The target is the metalloregulation DNA-binding stress protein from the Terrabacteria group.

Target sequence: MNLENVLNQQIADFNVLYTKLHRFHWYVKGPQFFTLHEKFEELYNETADYIDEYAERLLAIGGSPIATMKQFLQAATLSEDGNEQTSEEMVETLINDYTLLVKNLKNAVENAEAAHDHVTADLFIGTIGNIEKHIWMLKAALPVKTSVNA

Starting minibinder sequence: GDPNDPSDPNSPAYRMYKRIYEEAKEADDDELDRIYDRQPVGPGGDDEDGFSFPSEEDKDEFFDMLRAFRAFQ

Here is the predicted structure of the unmutated complex.
Amino acid sequence: MNLENVLNQQIADFNVLYTKLHRFHWYVKGPQFFTLHEKFEELYNETADYIDEYAERLLAIGGSPIATMKQFLQAATLSEDGNEQTSEEMVETLINDYTLLVKNLKNAVENAEAAHDHVTADLFIGTIGNIEKHIWMLKAALPVKTSVNA
Amino acid sequence: GDPNDPSDPNSPAYRMYKRIYEEAKEADDDELDRIYDRQPVGPGGDDEDGFSFPSEEDKDEFFDMLRAFRAFQ
């Protein structure tokens, strides 16, 4: 996959995630409402920054960012669909989506390095580190599942 | 309706969670521990201004998320 397509796939996935995080922000209910309502907003603002950063990087290397909802859905690896009924399910979906993004970004680093584009590789590496920290935080925030009652 | 429904904006449960969140938002770790220690558990919570957490487990889950999100700032 060429580097332009790799950057556009990430732009697409961030746009899907941005919309999903807004949905979580609007529909979260229960005892964790206030905490998660704010956290989902923080994360969609960060995601908006990534969309702009990745699109501008693509422009800077002579490419053309995709820019329509149809294009985002066609290129994305994240699913826009979901049926989360609880705040715990929303957090679990977010963990899974971030995990897929990290997997994609690790492959993206290999593509950027093969193209000798170390600046783009550095962007991907920084994003990986930040998202992996979010995964750790979100996992720490979930209740401990079913302890084996010994 | 359950009057202890944490999703109902008119319930004592919702008002309690909002109040604790607002107090905790500006708190340091020591103050957060004091906020935690003040929160009642079980039937017969504070009848004047709210209600209690249904269980120690529910109280711990609520505060564990708050602590986790603060630790990664």

All structures and binding effects described here come from computation rather than measurement.

## Mutant 1: F62->L

Binder F62, in helix 3, rests against target P31. Replacing it with leucine leaves predicted binding about the same. L62 contacts target Q32 instead, suggesting that the aromatic ring is dispensable. The starting sequence remains the working design.

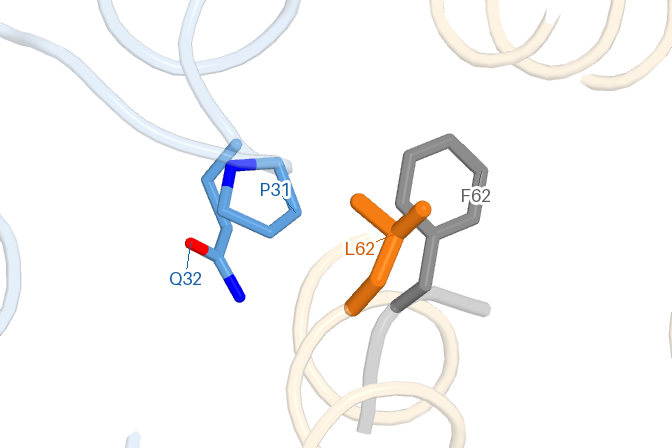
F62->L beside target P31 and Q32, with the old side chain gray, the new one orange and target residues blue. These views use one predicted model apiece and draw its polar contacts as dashes; the description keeps to bonds found in a majority of the models.

## Mutant 2: F62->Q

The same phenylalanine over target P31 now becomes polar glutamine. The mutant is a comparable predicted binder and is not kept. Q62 only grazes target P31 and Q32, and binder K25 loses its salt bridge to target E38, so neither that bridge nor tight packing at position 62 appears essential.

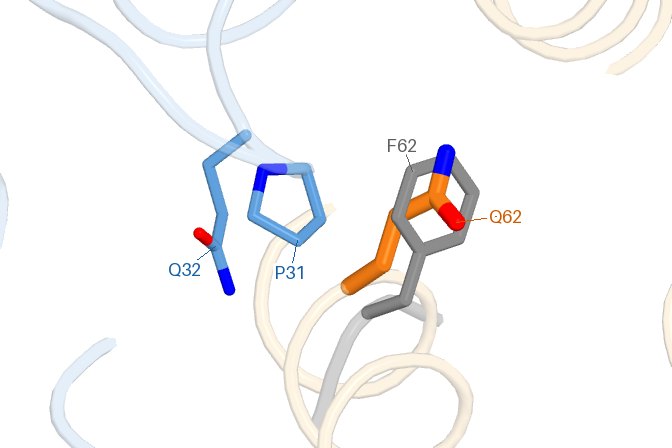
F62->Q beside target P31 and Q32.

## Mutant 3: M65->R

Arginine replaces M65, which extends from helix 3 to target Q32, T35, L36 and A141. The result is a poorer predicted binder, so M65 stays. R65 keeps the Q32 contact, forms a salt bridge with target E88 and hydrogen-bonds to the A141 backbone, but leaves T35 and L36. The new polar bonds probably fail to repay the lost hydrophobic packing, although contacts also disappear elsewhere.

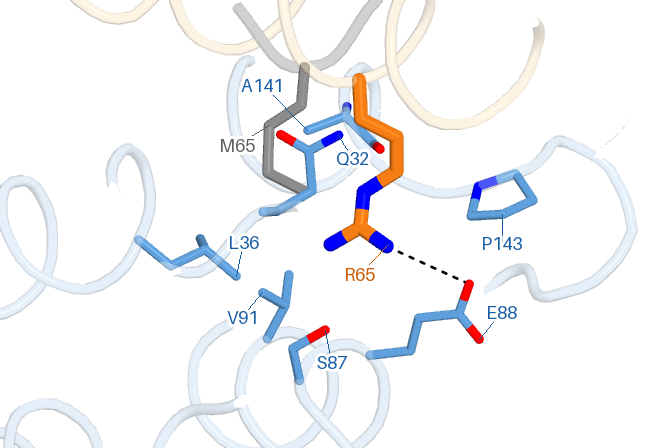
M65->R among target Q32, L36, E88 and A141.

## Mutant 4: Y17->R

In helix 1, Y17 lies against target P31 and F34. Arginine here makes a far poorer predicted binder and is rejected. No reliable bound arrangement emerges. A flexible, charged side chain plausibly cannot replace an aromatic face against these nonpolar rings.

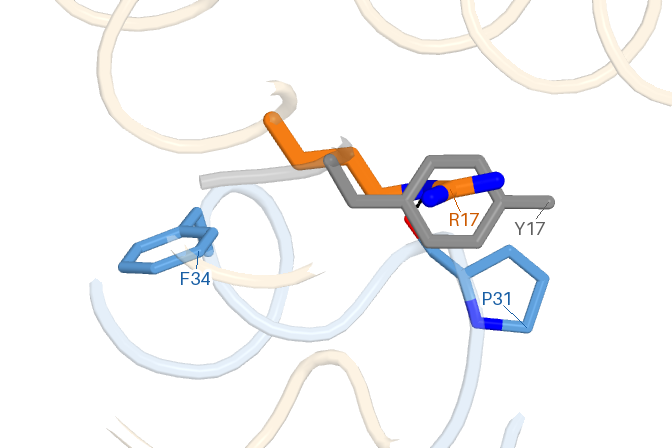
Y17->R with target P31 and F34.

## Mutant 5: Y17->S

Serine offers a hydroxyl without a ring where Y17 meets target P31 and F34. This too is a much poorer predicted binder, and tyrosine is retained. The complex cannot be modelled with confidence, but serine is probably too small to cover this patch.

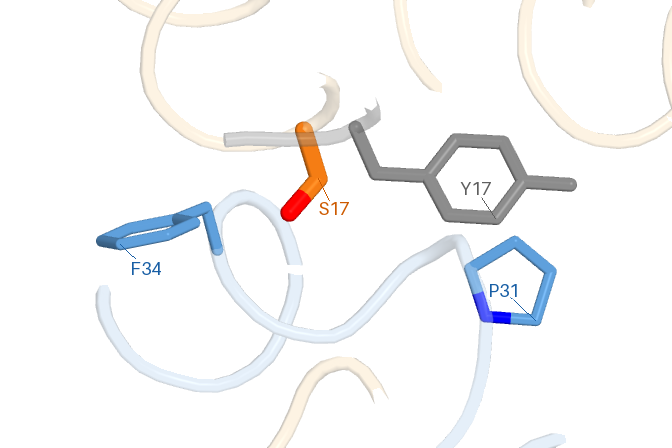
Y17->S with target P31 and F34.

## Mutant 6: S7->D

Binder loop residue S7, which hydrogen-bonds to the backbone of target G30, becomes aspartate. The mutant is a better predicted binder and becomes the working design. D7 keeps the bond and adds contact with target K29, while binder Y17 loses touch with target F34. Attraction between carboxylate and lysine may help, though no salt bridge is modelled.

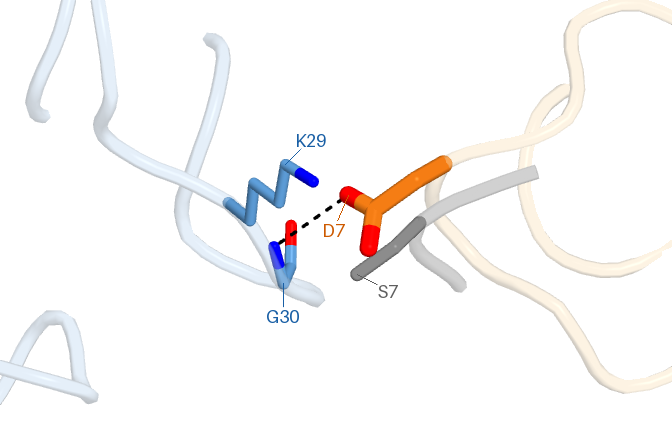
S7->D near target K29 and G30.

## Mutant 7: E61->A

E61 in helix 3 touches target P143 and makes a backbone hydrogen bond to target Q32. With alanine, the design is neither a better nor a poorer predicted binder, and E61 stays. Both contacts persist, suggesting that the carboxylate contributes little.

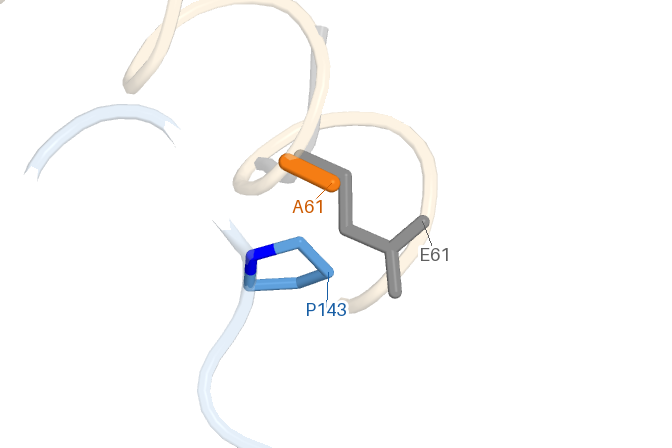
E61->A beside target P143.

## Mutant 8: L66->Q, A68->L, F69->N

Three helix 3 residues change together. L66 touches target T35, A68 meets target A140 and A141, and F69 spans target T35, L36, K39, M137 and A141. The combination is a poorer predicted binder and is dropped. Q66 hydrogen-bonds to target Q32 and T35, and L68 keeps both alanine contacts, but N69 reaches only T35. Losing the ring from a largely hydrophobic surface is a likely cause, although no mutation is isolated.

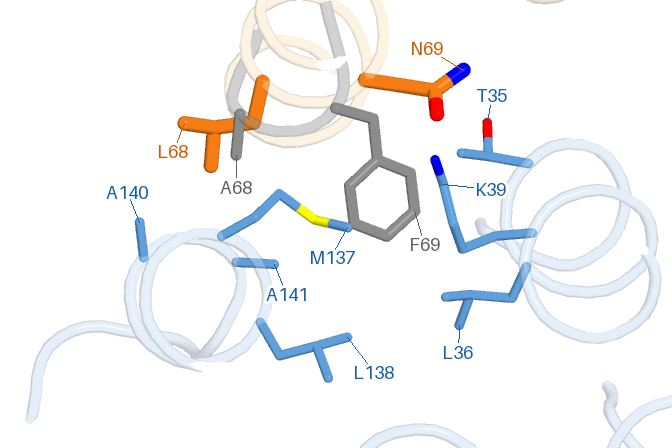
F69->N and A68->L near target T35, L36, M137, A140 and A141.

## Mutant 9: E61->M, M65->L, L66->Q

These helix 3 mutations replace E61, which contacts target Q32 and P143; M65, which covers target Q32, T35, L36 and A141; and L66, which also touches T35. Together they give a far poorer predicted binder, and none is kept. Its placement on the target is uncertain. Branched leucine may fit badly where flexible methionine lay, but the effects cannot be separated.

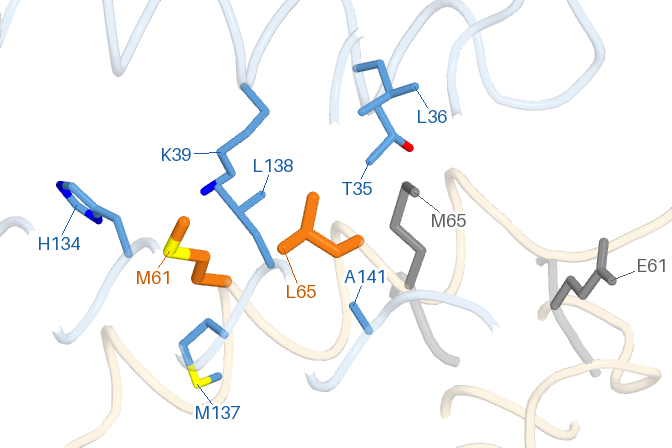
M65->L and E61->M, with target residues including T35, L36 and A141.

## Mutant 10: F72->L

Leucine replaces F72, which sits late in helix 3 against target W136 and M137. A poorer predicted binder results, so phenylalanine remains. L72 touches target K133 and M137 but misses W136, suggesting that the tryptophan favors a larger, aromatic partner.

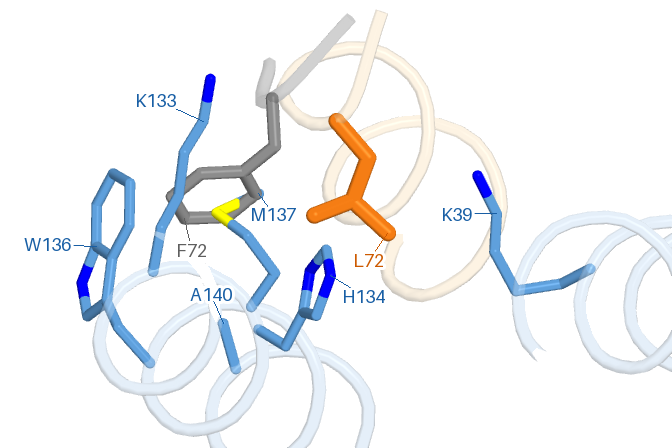
F72->L near target K133, W136 and M137.

## Mutant 11: Y17->I

Y17, which in the working design touches only target P31, becomes isoleucine. This mutant is a far poorer predicted binder and is discarded. I17 contacts both target P31 and F34, so the contacts do not explain the drop. Taken with arginine and serine, it suggests a need for tyrosine's shape that hydrophobicity alone cannot meet.

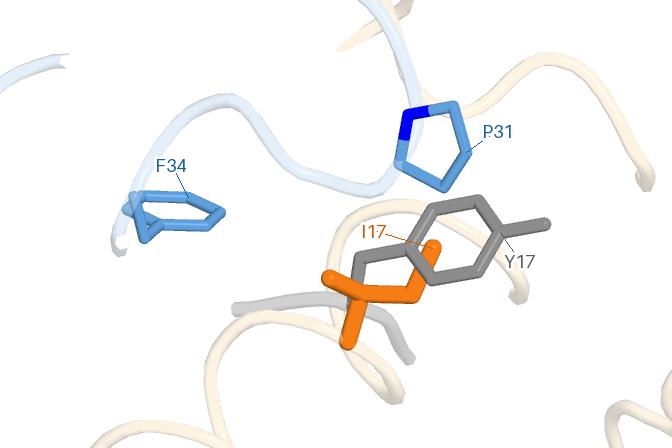
Y17->I with target P31 and F34.

## Mutant 12: A68->R

A68 in helix 3 faces target A140 and A141. Substituting arginine yields a much poorer predicted binder, and alanine stays. There is no dependable model of the complex, but such a close approach between helices probably leaves little room for a long, charged side chain.

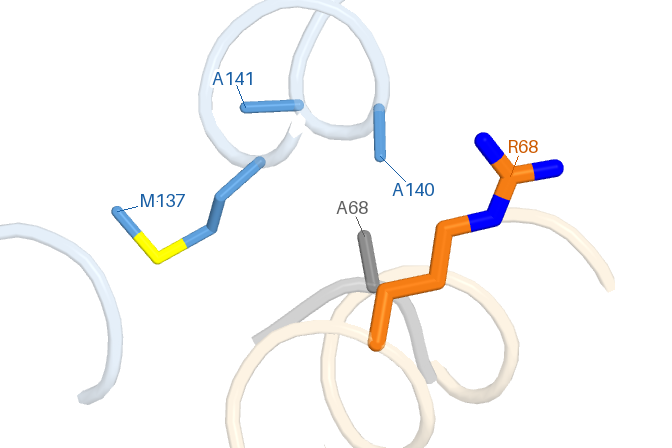
A68->R near target M137, A140 and A141.

## Mutant 13: M16->A

M16 in helix 1 has no persistent contact with the target. Shortening it to alanine gives a better predicted binder, and the working design now carries D7 and A16. A16 also stays off the target, but its neighbor Y17 regains contact with target F34. The benefit may be indirect, through the way helix 1 settles.

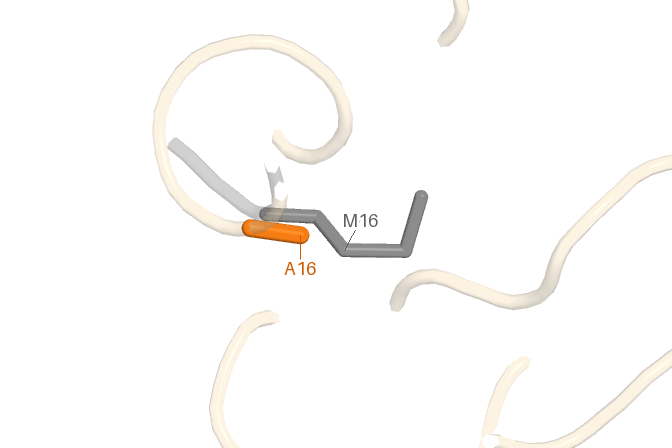
M16->A, with no target residue near enough to show.

## Mutant 14: E61->A

Alanine again replaces E61, next to target Q32 and P143, this time with A16 present. Predicted binding is essentially unchanged, and the mutation is not adopted. The P143 contact disappears, while the hydrogen bond to Q32 survives, as it needs only the binder's backbone.

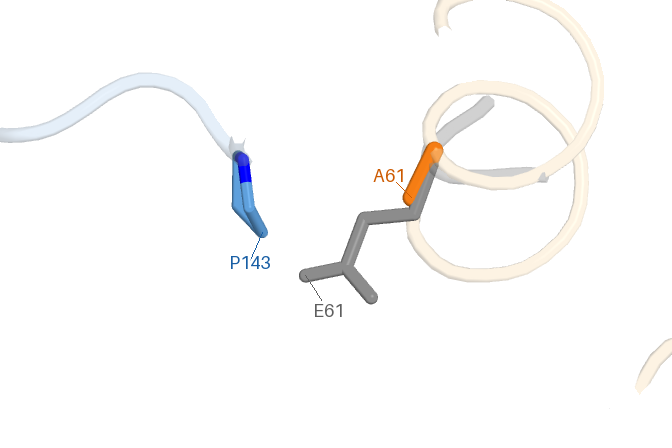
E61->A beside target P143.

## Mutant 15: D7->S

D7, which touches target K29 and bonds to the target G30 backbone, reverts to serine. The reversion is a poorer predicted binder, leaving the working design unchanged. S7 only brushes those residues, consistent with aspartate holding this target loop more securely in this setting.

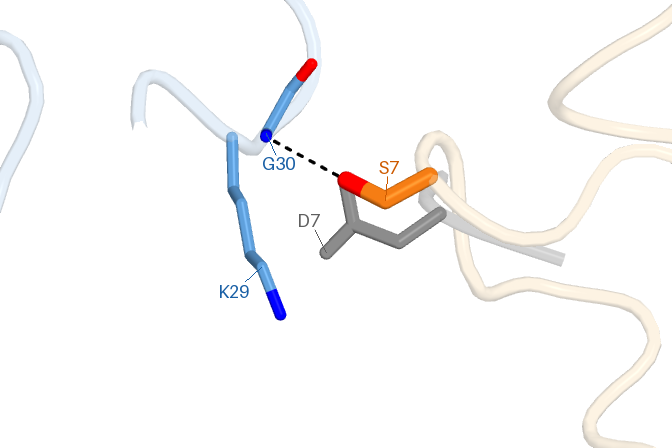
D7->S near target K29 and G30.

## Mutant 16: D7->S, E56->Q, E61->A

The same reversion beside target K29 and G30 joins two helix 3 mutations, at E56, which has no lasting target contact, and at E61, which meets target Q32 and P143. The triple mutant is a better predicted binder and becomes the working design.

S7 now lies against target K29 and F33, Q56 stays off the target, and A61 contacts target P31 and Q32 while keeping its backbone bond. Binder D58 and F72 gain contacts with target P31 and A140 respectively, while binder P6, L66 and A68 lose some packing. Removing three negative charges may let the binder seat differently. Alone, D7->S is unfavorable and E61->A neutral, but E56->Q is never tested singly, so the credit belongs to the combination.

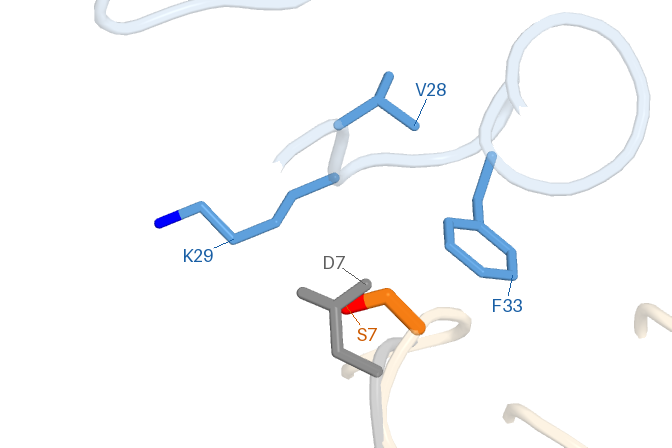
D7->S near target V28, K29 and F33, with the previous binder superimposed on the new pose.

## Mutant 17: L66->F

Phenylalanine replaces L66 in helix 3, which now only skims target T35. The mutant is a similar predicted binder and is not retained. F66 makes equally marginal contact, so the added bulk apparently finds nothing to fill.

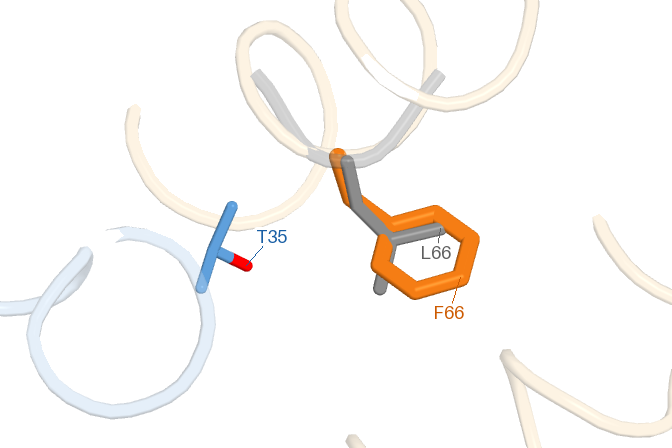
L66->F beside target T35.

## Mutant 18: Y21->H

Y21 in helix 1 leans on target F34 and T35 and hydrogen-bonds to target E38. Histidine makes an equivalent predicted binder, so tyrosine stays. H21 preserves these interactions and also packs against E38, suggesting that either hydrogen-bonding ring can serve.

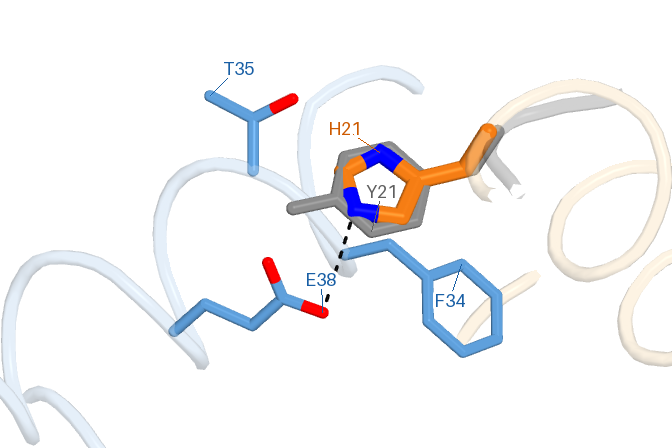
Y21->H with target F34, T35 and E38.

## Mutant 19: E23->A

E23, a helix 1 residue without stable target contact, becomes alanine. Predicted binding holds level, and the mutation is not carried forward. A23 likewise lies outside the interface, which probably explains the indifference.

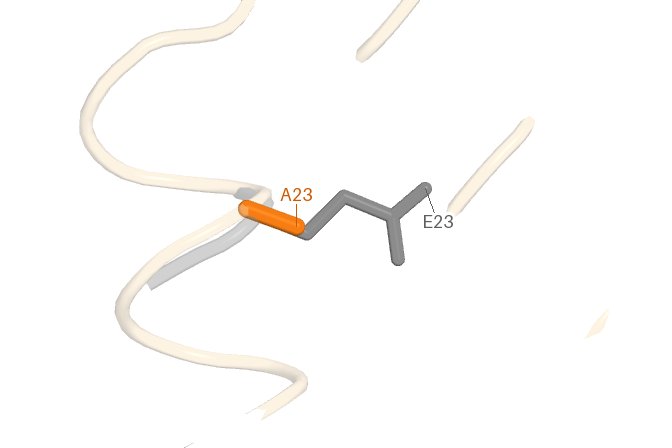
E23->A, with no target residue within drawing range.

## Final design and target preferences

The best design is mutant 16, a far better predicted binder than the starting sequence. It carries M16->A, E56->Q and E61->A, with position 7 back at serine, and its interface is modelled with confidence.

Final sequence: GDPNDPSDPNSPAYRAYKRIYEEAKEADDDELDRIYDRQPVGPGGDDEDGFSFPSQEDKDAFFDMLRAFRAFQ

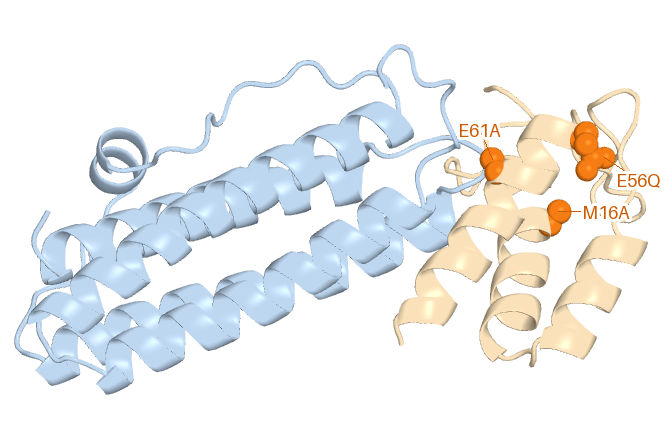
The final complex, with the target pale blue, the binder pale orange and side chains that differ from the start as orange spheres.

The predictions favor a binder that covers two largely nonpolar target surfaces. On helix 1, they favor tyrosine at position 17 against target P31 and F34, and a hydrogen-bonding ring at 21 toward target E38. On helix 3, they favor methionine at 65 over target T35 and L36, small alanine at 68 against target A141, and phenylalanine at 72 beside target W136. Phenylalanine at 69 probably matters too, though that evidence comes from a combined mutant.

Binder positions 62 and 66 tolerate the single substitutions tried, and 61 can be alanine because its hydrogen bond uses the backbone. Alanine is preferred to methionine at 16, outside the interface, while the choice at 7 needs judging alongside other mutations. The changes to avoid, by these predictions, are replacing Y17, putting arginine at 65 or 68, shrinking the aromatic residues at 69 and 72, and trading central hydrophobic packing for extra polar bonds.